The target is the omega subunit of bacterial DNA-directed RNA polymerase, with the sequence: MRDDYIQNALKVITDPYILINVVSRRVKQLRLGHRPLVVSLEKMAPEDIALREIYEGKISYDLPTAGELARR

The starting binder is a nanobody (VHH), with the sequence: QVQLVESGGGLVQAGGSLRLSCAASRRLDSDADIAWFRQAPGKEREFVAKINWFLGVKTYGDSVKGRFTISRDKGKNTVYLQMDSLKPEDTAVYYCAARDFASPDTSEELYDYWGQGTQVTVSS

Predicted structure:
Amino acid sequence: MRDDYIQNALKVITDPYILINVVSRRVKQLRLGHRPLVVSLEKMAPEDIALREIYEGKISYDLPTAGELARR
Amino acid sequence: QVQLVESGGGLVQAGGSLRLSCAASRRLDSDADIAWFRQAPGKEREFVAKINWFLGVKTYGDSVKGRFTISRDKGKNTVYLQMDSLKPEDTAVYYCAARDFASPDTSEELYDYWGQGTQVTVSS
């Protein structure tokens, strides 16, 4: 998992718990066969695909509140 | 579902150190939180520390801050609790717990998977 991808994604989603949950949802979709929204010549881990998608503004997401994270 | 196995408990003199391990039966998902709780005789179970599997975000209980360090090794699928400057008040059964979501909330009822516990005894 690329630290530079994490740092770039944190520029978009600054709350690390929100970032974790957005990445987790996207990783589950990718593992079900959903198409990546970024292009790479190299094989990428699903986590790194999701982080790039976030940084490049390719995915839509709802930002949960702190209360929603606690109730999860 | 996941099974958790704690190890590293034992008897130690005050001021000493122990390292607890919690091995998970499968690879943990990116949103998993892993926590240590403890229960001393006659007391309620108490939050000790937690770490998020993906980013390694750490949270510590007030009574252990500065003395205990939580970490994880993704290659070994294991979470560690390094306990330094141990006091008799740290004597308890220590439990590893896990949940399949990440949250700042440390409430024990939010954890679905629990290990059997390992005894830590700190003598004066």

The site is mostly helical. It comprises the target's nonpolar I6, P16, L19, I20, V23, L51, L69 and A70, aromatic Y17, polar S24 and acidic E47, together with R72 in a loop. All structures and effects described here are computed predictions, and none has been tested experimentally.

Each mutant is made from and compared with the baseline, the best design so far. The first baseline is the starting nanobody, which has no well-defined placement on the target. Changes always refer to binder residues, numbered sequentially rather than by an antibody scheme.

## Mutant 1: D29→W/N52→D

D29→W puts a large aromatic side chain in CDR1, and N52→D adds a negative charge to CDR2. Neither original residue has assignable contacts. The predicted effect is reduced target engagement relative to the baseline. The mutant cannot be placed reliably either, so contacts offer no explanation, and both changes are dropped.

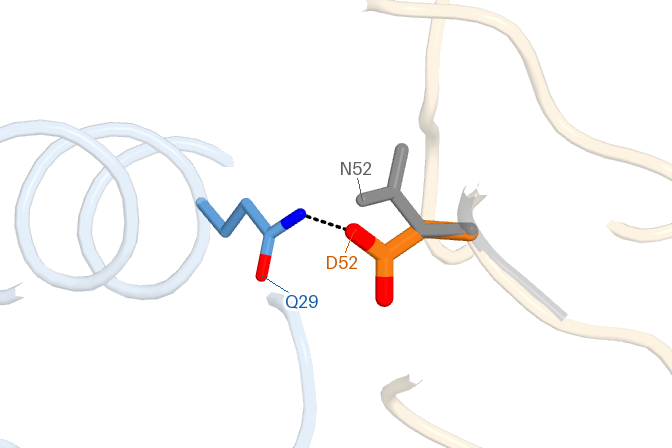
N52→D near target Q29, with the old binder laid onto the new pose (old side chain gray, new one orange, target residues blue). Throughout, dashed lines are the polar contacts of just the one model drawn; the discussion ignores those that don't recur across predictions.

## Mutant 2: F101→Y

F101→Y adds a hydroxyl to a CDR3 ring whose partners are undefined. The mutant's affinity is estimated to be close to that of the baseline. Its placement remains uncertain, and F101 stays.

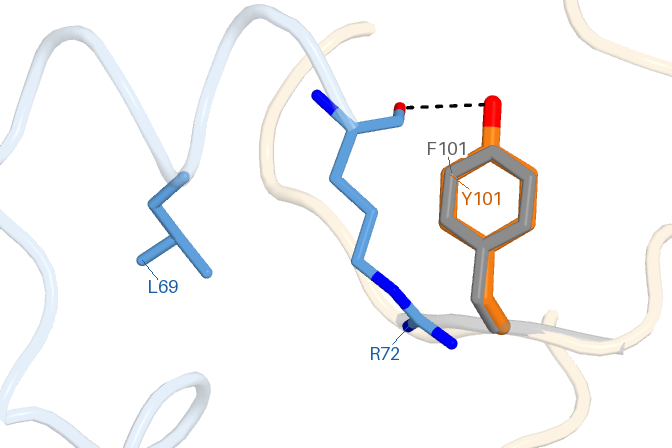
F101→Y with target L69 and R72.

## Mutant 3: N52→I

N52→I replaces a polar CDR2 amide, still without assignable contacts, with a branched hydrocarbon. The modelled grip on the target tightens. The binder now adopts a defined pose, with I52 against target P16, Y17 and I20. Isoleucine probably suits this largely nonpolar patch because it can be buried without leaving polar groups short of hydrogen bonds. This mutant becomes the baseline.

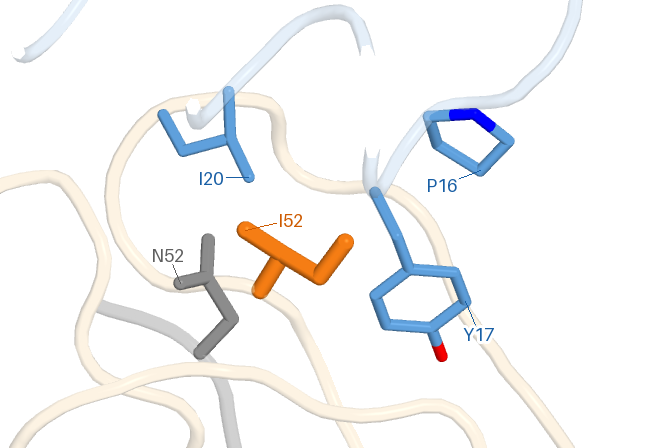
N52→I with target P16, Y17 and I20.

## Mutant 4: I52→H

I52→H puts an imidazole ring where isoleucine meets target P16, Y17 and I20. Predicted engagement is greatly reduced, and the binder no longer settles into a reliable pose. Flat, polar histidine seems a poor match for the patch, in keeping with the uncertain placement of the designs carrying asparagine or aspartate here. I52 is retained.

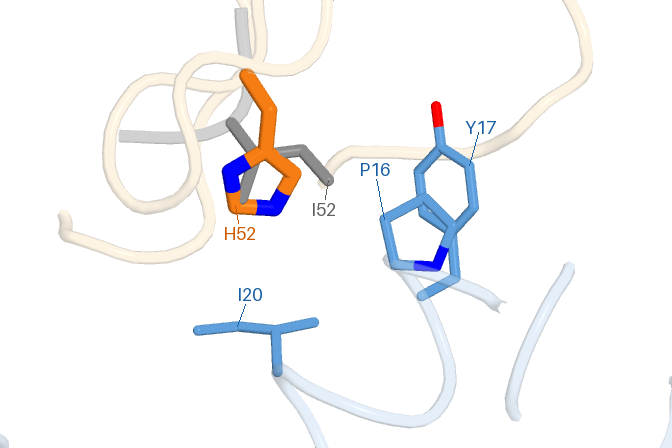
I52→H with target P16, Y17 and I20.

## Mutant 5: A32→S/Y111→F

A32→S adds a hydroxyl in CDR1, while Y111→F removes one in CDR3. Neither original residue touches the target consistently. Affinity is estimated to be higher than that of the baseline. The new residues also lack lasting contacts, and binder I52 loses its contact with target P16, so the interface does not explain the gain. An effect on loop shape is possible. Both changes are carried forward.

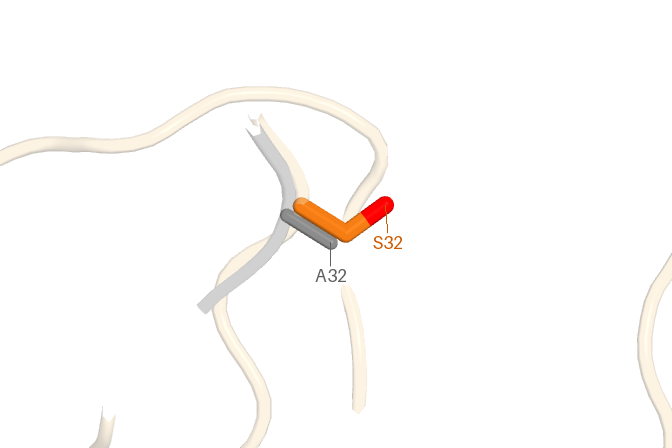
A32→S, with no target residue near enough to be drawn.

## Mutant 6: S30→D/I52→V

S30→D replaces a CDR1 serine that hydrogen-bonds to target E47, and I52→V shortens the CDR2 residue resting on target Y17. The predicted grip loosens sharply. V52 still reaches Y17, but D30 brings its negative charge up against E47 and the hydrogen bond disappears. Repulsion is a likely cause, although valine's smaller nonpolar surface may contribute. Neither change is kept.

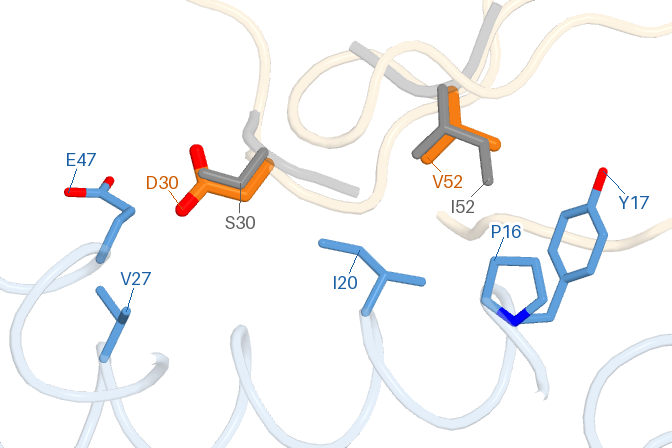
S30→D/I52→V with target P16, Y17, I20, V27 and E47.

## Mutant 7: D31→V/P104→M

D31→V alters a CDR1 residue that grazes target I20 and S24, and P104→M replaces a CDR3 proline lying against target Y17. Computed engagement falls far below that of the baseline. V31 sits more fully against I20 and S24, and M104 still meets Y17, so the contacts do not account for the loss. The loops may need proline's rigidity or aspartate's polarity. The baseline stands.

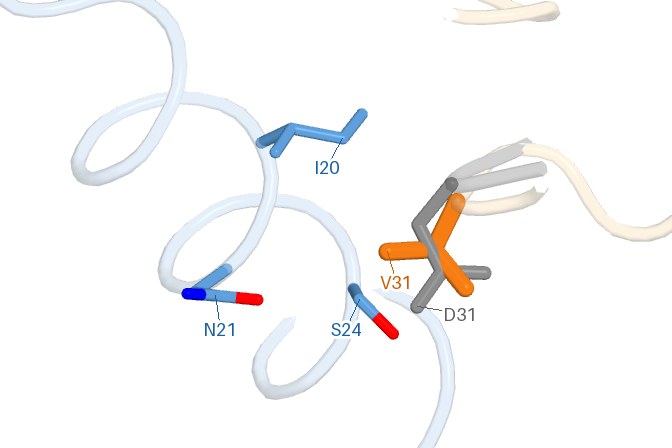
D31→V with target I20, N21 and S24.

## Mutant 8: D31→L/T59→N

D31→L puts leucine in place of the aspartate at the edge of target I20 and S24, while T59→N changes a CDR2 residue that only brushes target Y17. Estimated affinity is much lower than the baseline's. L31 contacts I20 and N59 hydrogen-bonds to Y17, but the bond from binder S30 to target E47 is lost. A hydrophobic residue at position 31 may disturb CDR1, though neither mutant at this position isolates the effect. Both changes are discarded.

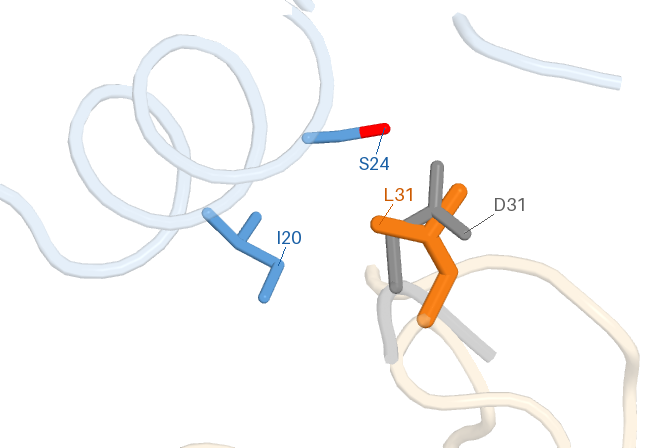
D31→L with target I20 and S24.

## Mutant 9: F54→L

F54→L exchanges a CDR2 ring that contacts target I20, V23, E47 and L51 for a smaller aliphatic side chain. The grip is predicted to tighten. L54 keeps I20 and E47 while giving up V23 and L51, so broader contact is not necessarily more favorable. Leucine may let the loop seat more comfortably against the helices while keeping it nonpolar. The change enters the baseline.

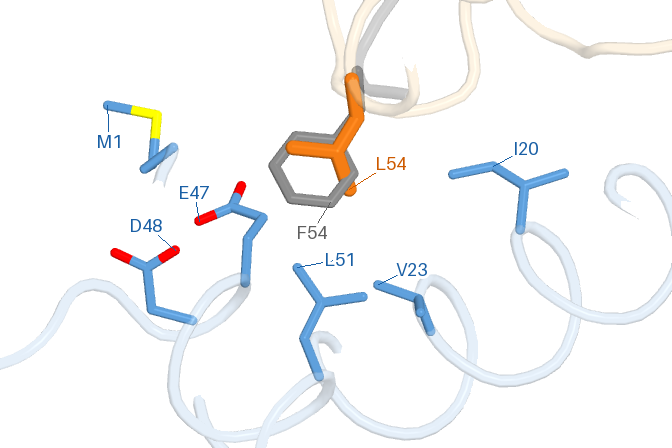
F54→L with target M1, I20, V23, E47, D48 and L51.

## Mutant 10: L110→A

L110→A trims a CDR3 leucine that has no persistent contact with the target. The expected effect is reduced engagement. Alanine makes no such contact either, leaving the result without a direct explanation at the interface. Leucine may help support CDR3 from within the nanobody, and it is retained.

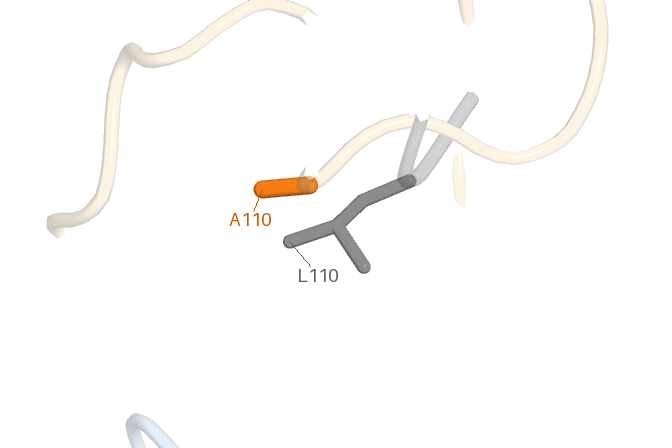
L110→A, with no target residue close enough to show.

## Mutant 11: I34→V

I34→V removes one carbon from a CDR1 residue with no regular target partner. Affinity is estimated to be lower than that of the baseline. V34 likewise has no partner, so any cause is presumably indirect, perhaps looser packing beneath the binding loops. I34 stays.

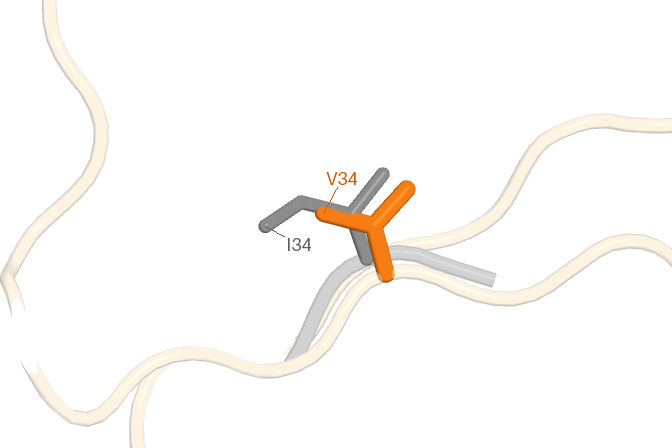
I34→V, with no target residue within drawing range.

## Mutant 12: L54→I/L55→R

In CDR2, L54→I shifts the branch point of a side chain touching target I20 and E47. L55→R puts a charge in place of the leucine nestled among target I6, P16, L19 and I20. The modelled grip loosens greatly, and no dependable pose remains. Burying arginine among nonpolar residues is plausibly the larger cost, but the two changes cannot be separated. Both leucines are kept.

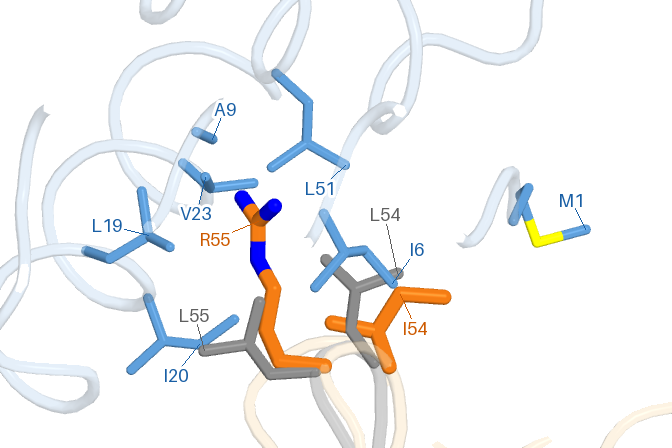
L54→I/L55→R laid onto the earlier design's pose, with target M1, I6, A9, L19, I20, V23 and L51.

## Mutant 13: D33→G/V57→A

D33→G removes an acidic CDR1 side chain with no lasting target contact, and V57→A shrinks a CDR2 residue lying on target P16. Predicted engagement improves. G33 makes no stable contact and A57 still touches P16. Elsewhere, binder I52 regains P16, and binder R99 forms a hydrogen bond to the backbone of target R72. Smaller side chains, or glycine's backbone freedom, may let the loops settle closer, though neither change can be credited alone. Both join the baseline.

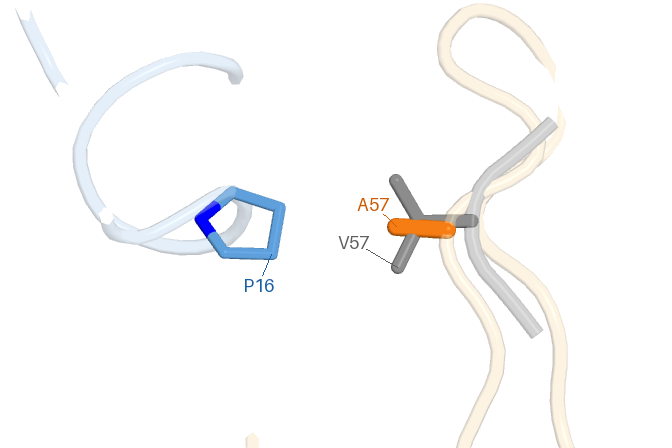
V57→A with target P16.

## Mutant 14: R99→K

R99→K keeps the positive charge of the CDR3 residue that hydrogen-bonds to the backbone of target R72. Estimated affinity is close to the baseline's. Lysine makes the same bond, suggesting that either long, basic donor can serve. The baseline keeps R99.

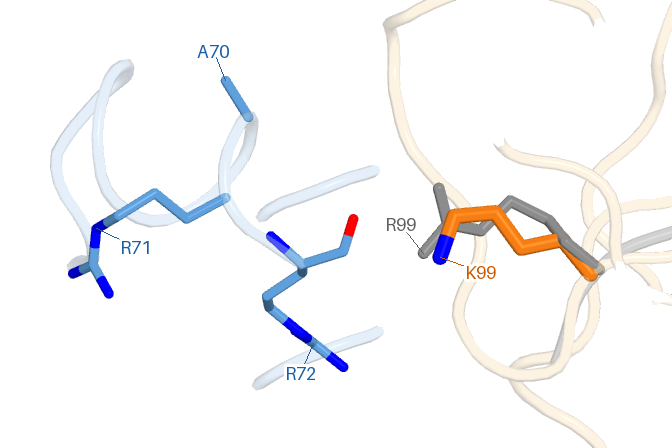
R99→K with target A70, R71 and R72.

## Mutant 15: I52→N/L54→F

I52→N/L54→F returns two CDR2 positions to their starting residues. In the baseline, I52 contacts target P16, Y17 and I20, while L54 contacts target I20 and E47. The computed grip loosens markedly, and the binder's placement becomes uncertain. This agrees with the single changes at these positions and suggests that the other accumulated changes cannot hold the interface alone. The baseline is unchanged.

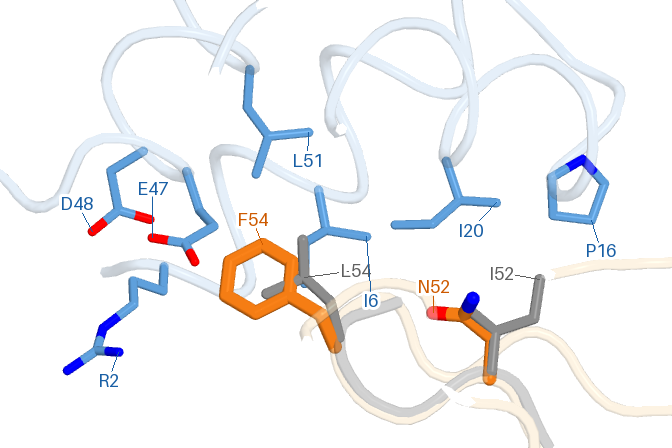
I52→N/L54→F laid onto the earlier design's pose, with target R2, I6, P16, I20, E47, D48 and L51.

## Mutant 16: L55→I

L55→I substitutes an isomer for the CDR2 leucine that meets target I6, P16, L19 and I20. Engagement is predicted to be reduced. I55 keeps I6, P16 and L19 but no longer reaches I20. Since size and hydrophobicity hardly differ, shape is the likely reason: leucine branches farther from the backbone and appears to fill this space better. L55 is retained.

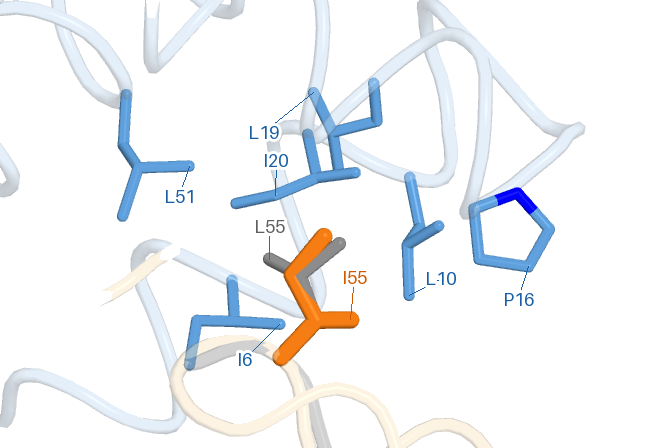
L55→I with target I6, L10, P16, L19, I20 and L51.

## Mutant 17: A102→Y/S103→Y

A102→Y/S103→Y places adjacent tyrosines in CDR3, where A102 rests on target Y17 and S103 hydrogen-bonds to the backbone of target L69. Affinity is estimated to be far lower than the baseline's. Y102 still meets Y17, while Y103 lies against target L69 and A70 and bonds to the A70 backbone instead. Binder F101 also gains contact with target N21. These added contacts do not explain the decline, though the bulky rings may strain the loop. Neither change is adopted.

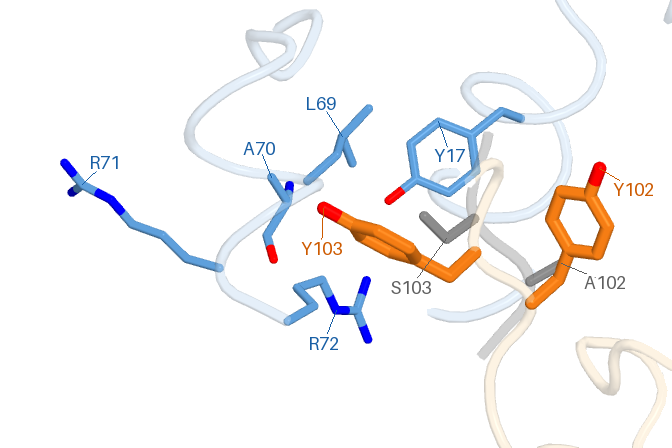
A102→Y/S103→Y with target Y17, L69, A70, R71 and R72.

## Mutant 18: A57→L/P104→T

A57→L enlarges the CDR2 residue touching target P16, and P104→T replaces the CDR3 proline set against target Y17 and L69. The grip is expected to loosen substantially, and the mutant has no trustworthy pose. Leucine may crowd P16, threonine may relax a turn that proline holds in shape, or both. A57 and P104 stay.

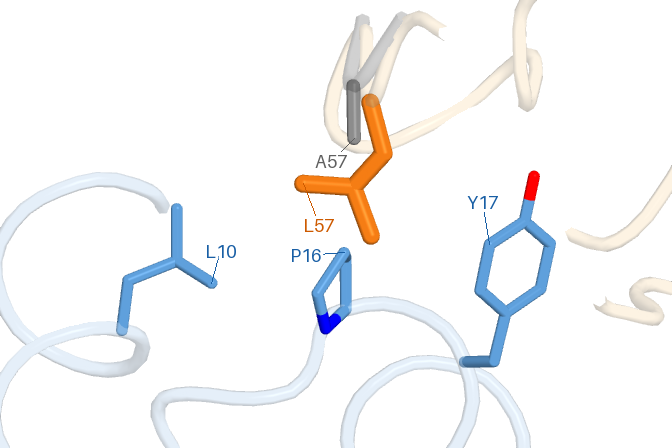
A57→L laid onto the earlier design's pose, with target L10, P16 and Y17.

## Mutant 19: A102→M

A102→M lengthens the small CDR3 side chain that rests on target Y17. Predicted engagement is strongly reduced. M102 only skims Y17, which now lies against binder K50 and hydrogen-bonds to binder T59. This rearrangement suggests that there is little room at position 102, consistent with the mutant carrying tyrosine there. A102 is retained.

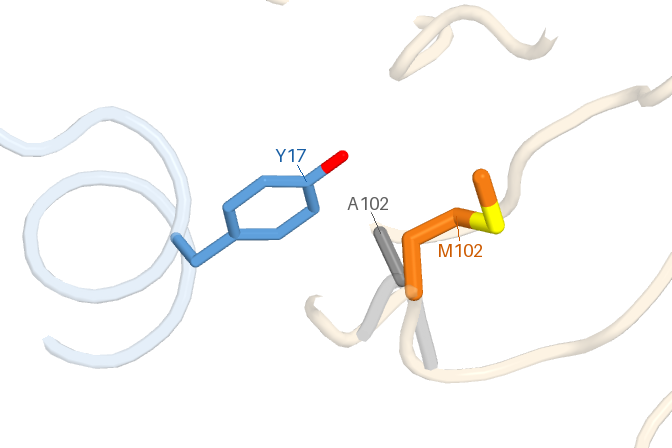
A102→M with target Y17.

## The resulting design and the target's preferences

The best design overall is mutant 13, which carries A32→S/D33→G/N52→I/F54→L/V57→A/Y111→F. It has a confidently modelled interface and is predicted to bind far better than the starting nanobody.

Its sequence is: QVQLVESGGGLVQAGGSLRLSCAASRRLDSDSGIAWFRQAPGKEREFVAKIIWLLGAKTYGDSVKGRFTISRDKGKNTVYLQMDSLKPEDTAVYYCAARDFASPDTSEELFDYWGQGTQVTVSS

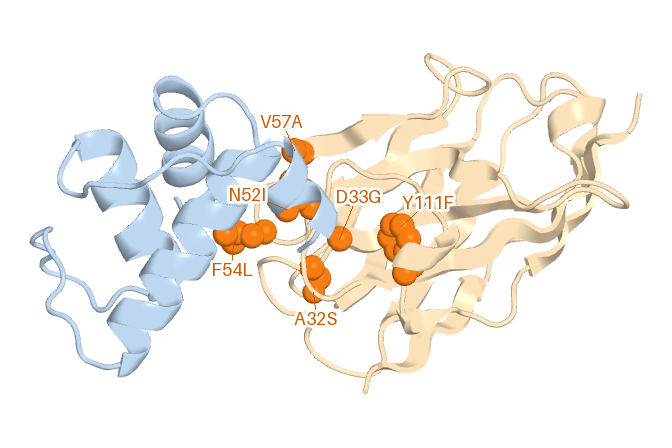
The whole final complex, with the target pale blue, the binder pale orange and the side chains that differ from the start shown as orange spheres.

The predictions favor an aliphatic CDR2 fitted to the helical surface around target P16, Y17 and I20. Single changes support isoleucine at binder position 52, leucine over phenylalanine at 54, and leucine over isoleucine at 55, where the side chain also reaches target I6 and L19. A small residue appears to suit position 57, although that evidence comes from paired changes.

In CDR3, the predictions favor compact residues: alanine at 102 against target Y17 and, less certainly, serine at 103 bonding to the backbone of target L69 and proline at 104 against both. Binder F101 lies against target R72, whose backbone accepts a hydrogen bond from either arginine or lysine at position 99. Further polar contacts border the nonpolar center, with binder S30, D31 and K50 hydrogen-bonding to target E47, S24 and Y17, respectively.

The predictions argue against polar residues at binder position 52, bulk at 102, and trimming I34 or L110, even though neither has a lasting target contact. Paired changes also caution against an acid at 30, a hydrophobic residue at 31, a charge at 55 and loss of the proline at 104. Overall, they favor closely fitting, modestly sized nonpolar side chains bordered by hydrogen bonds over larger residues that simply touch more of the target.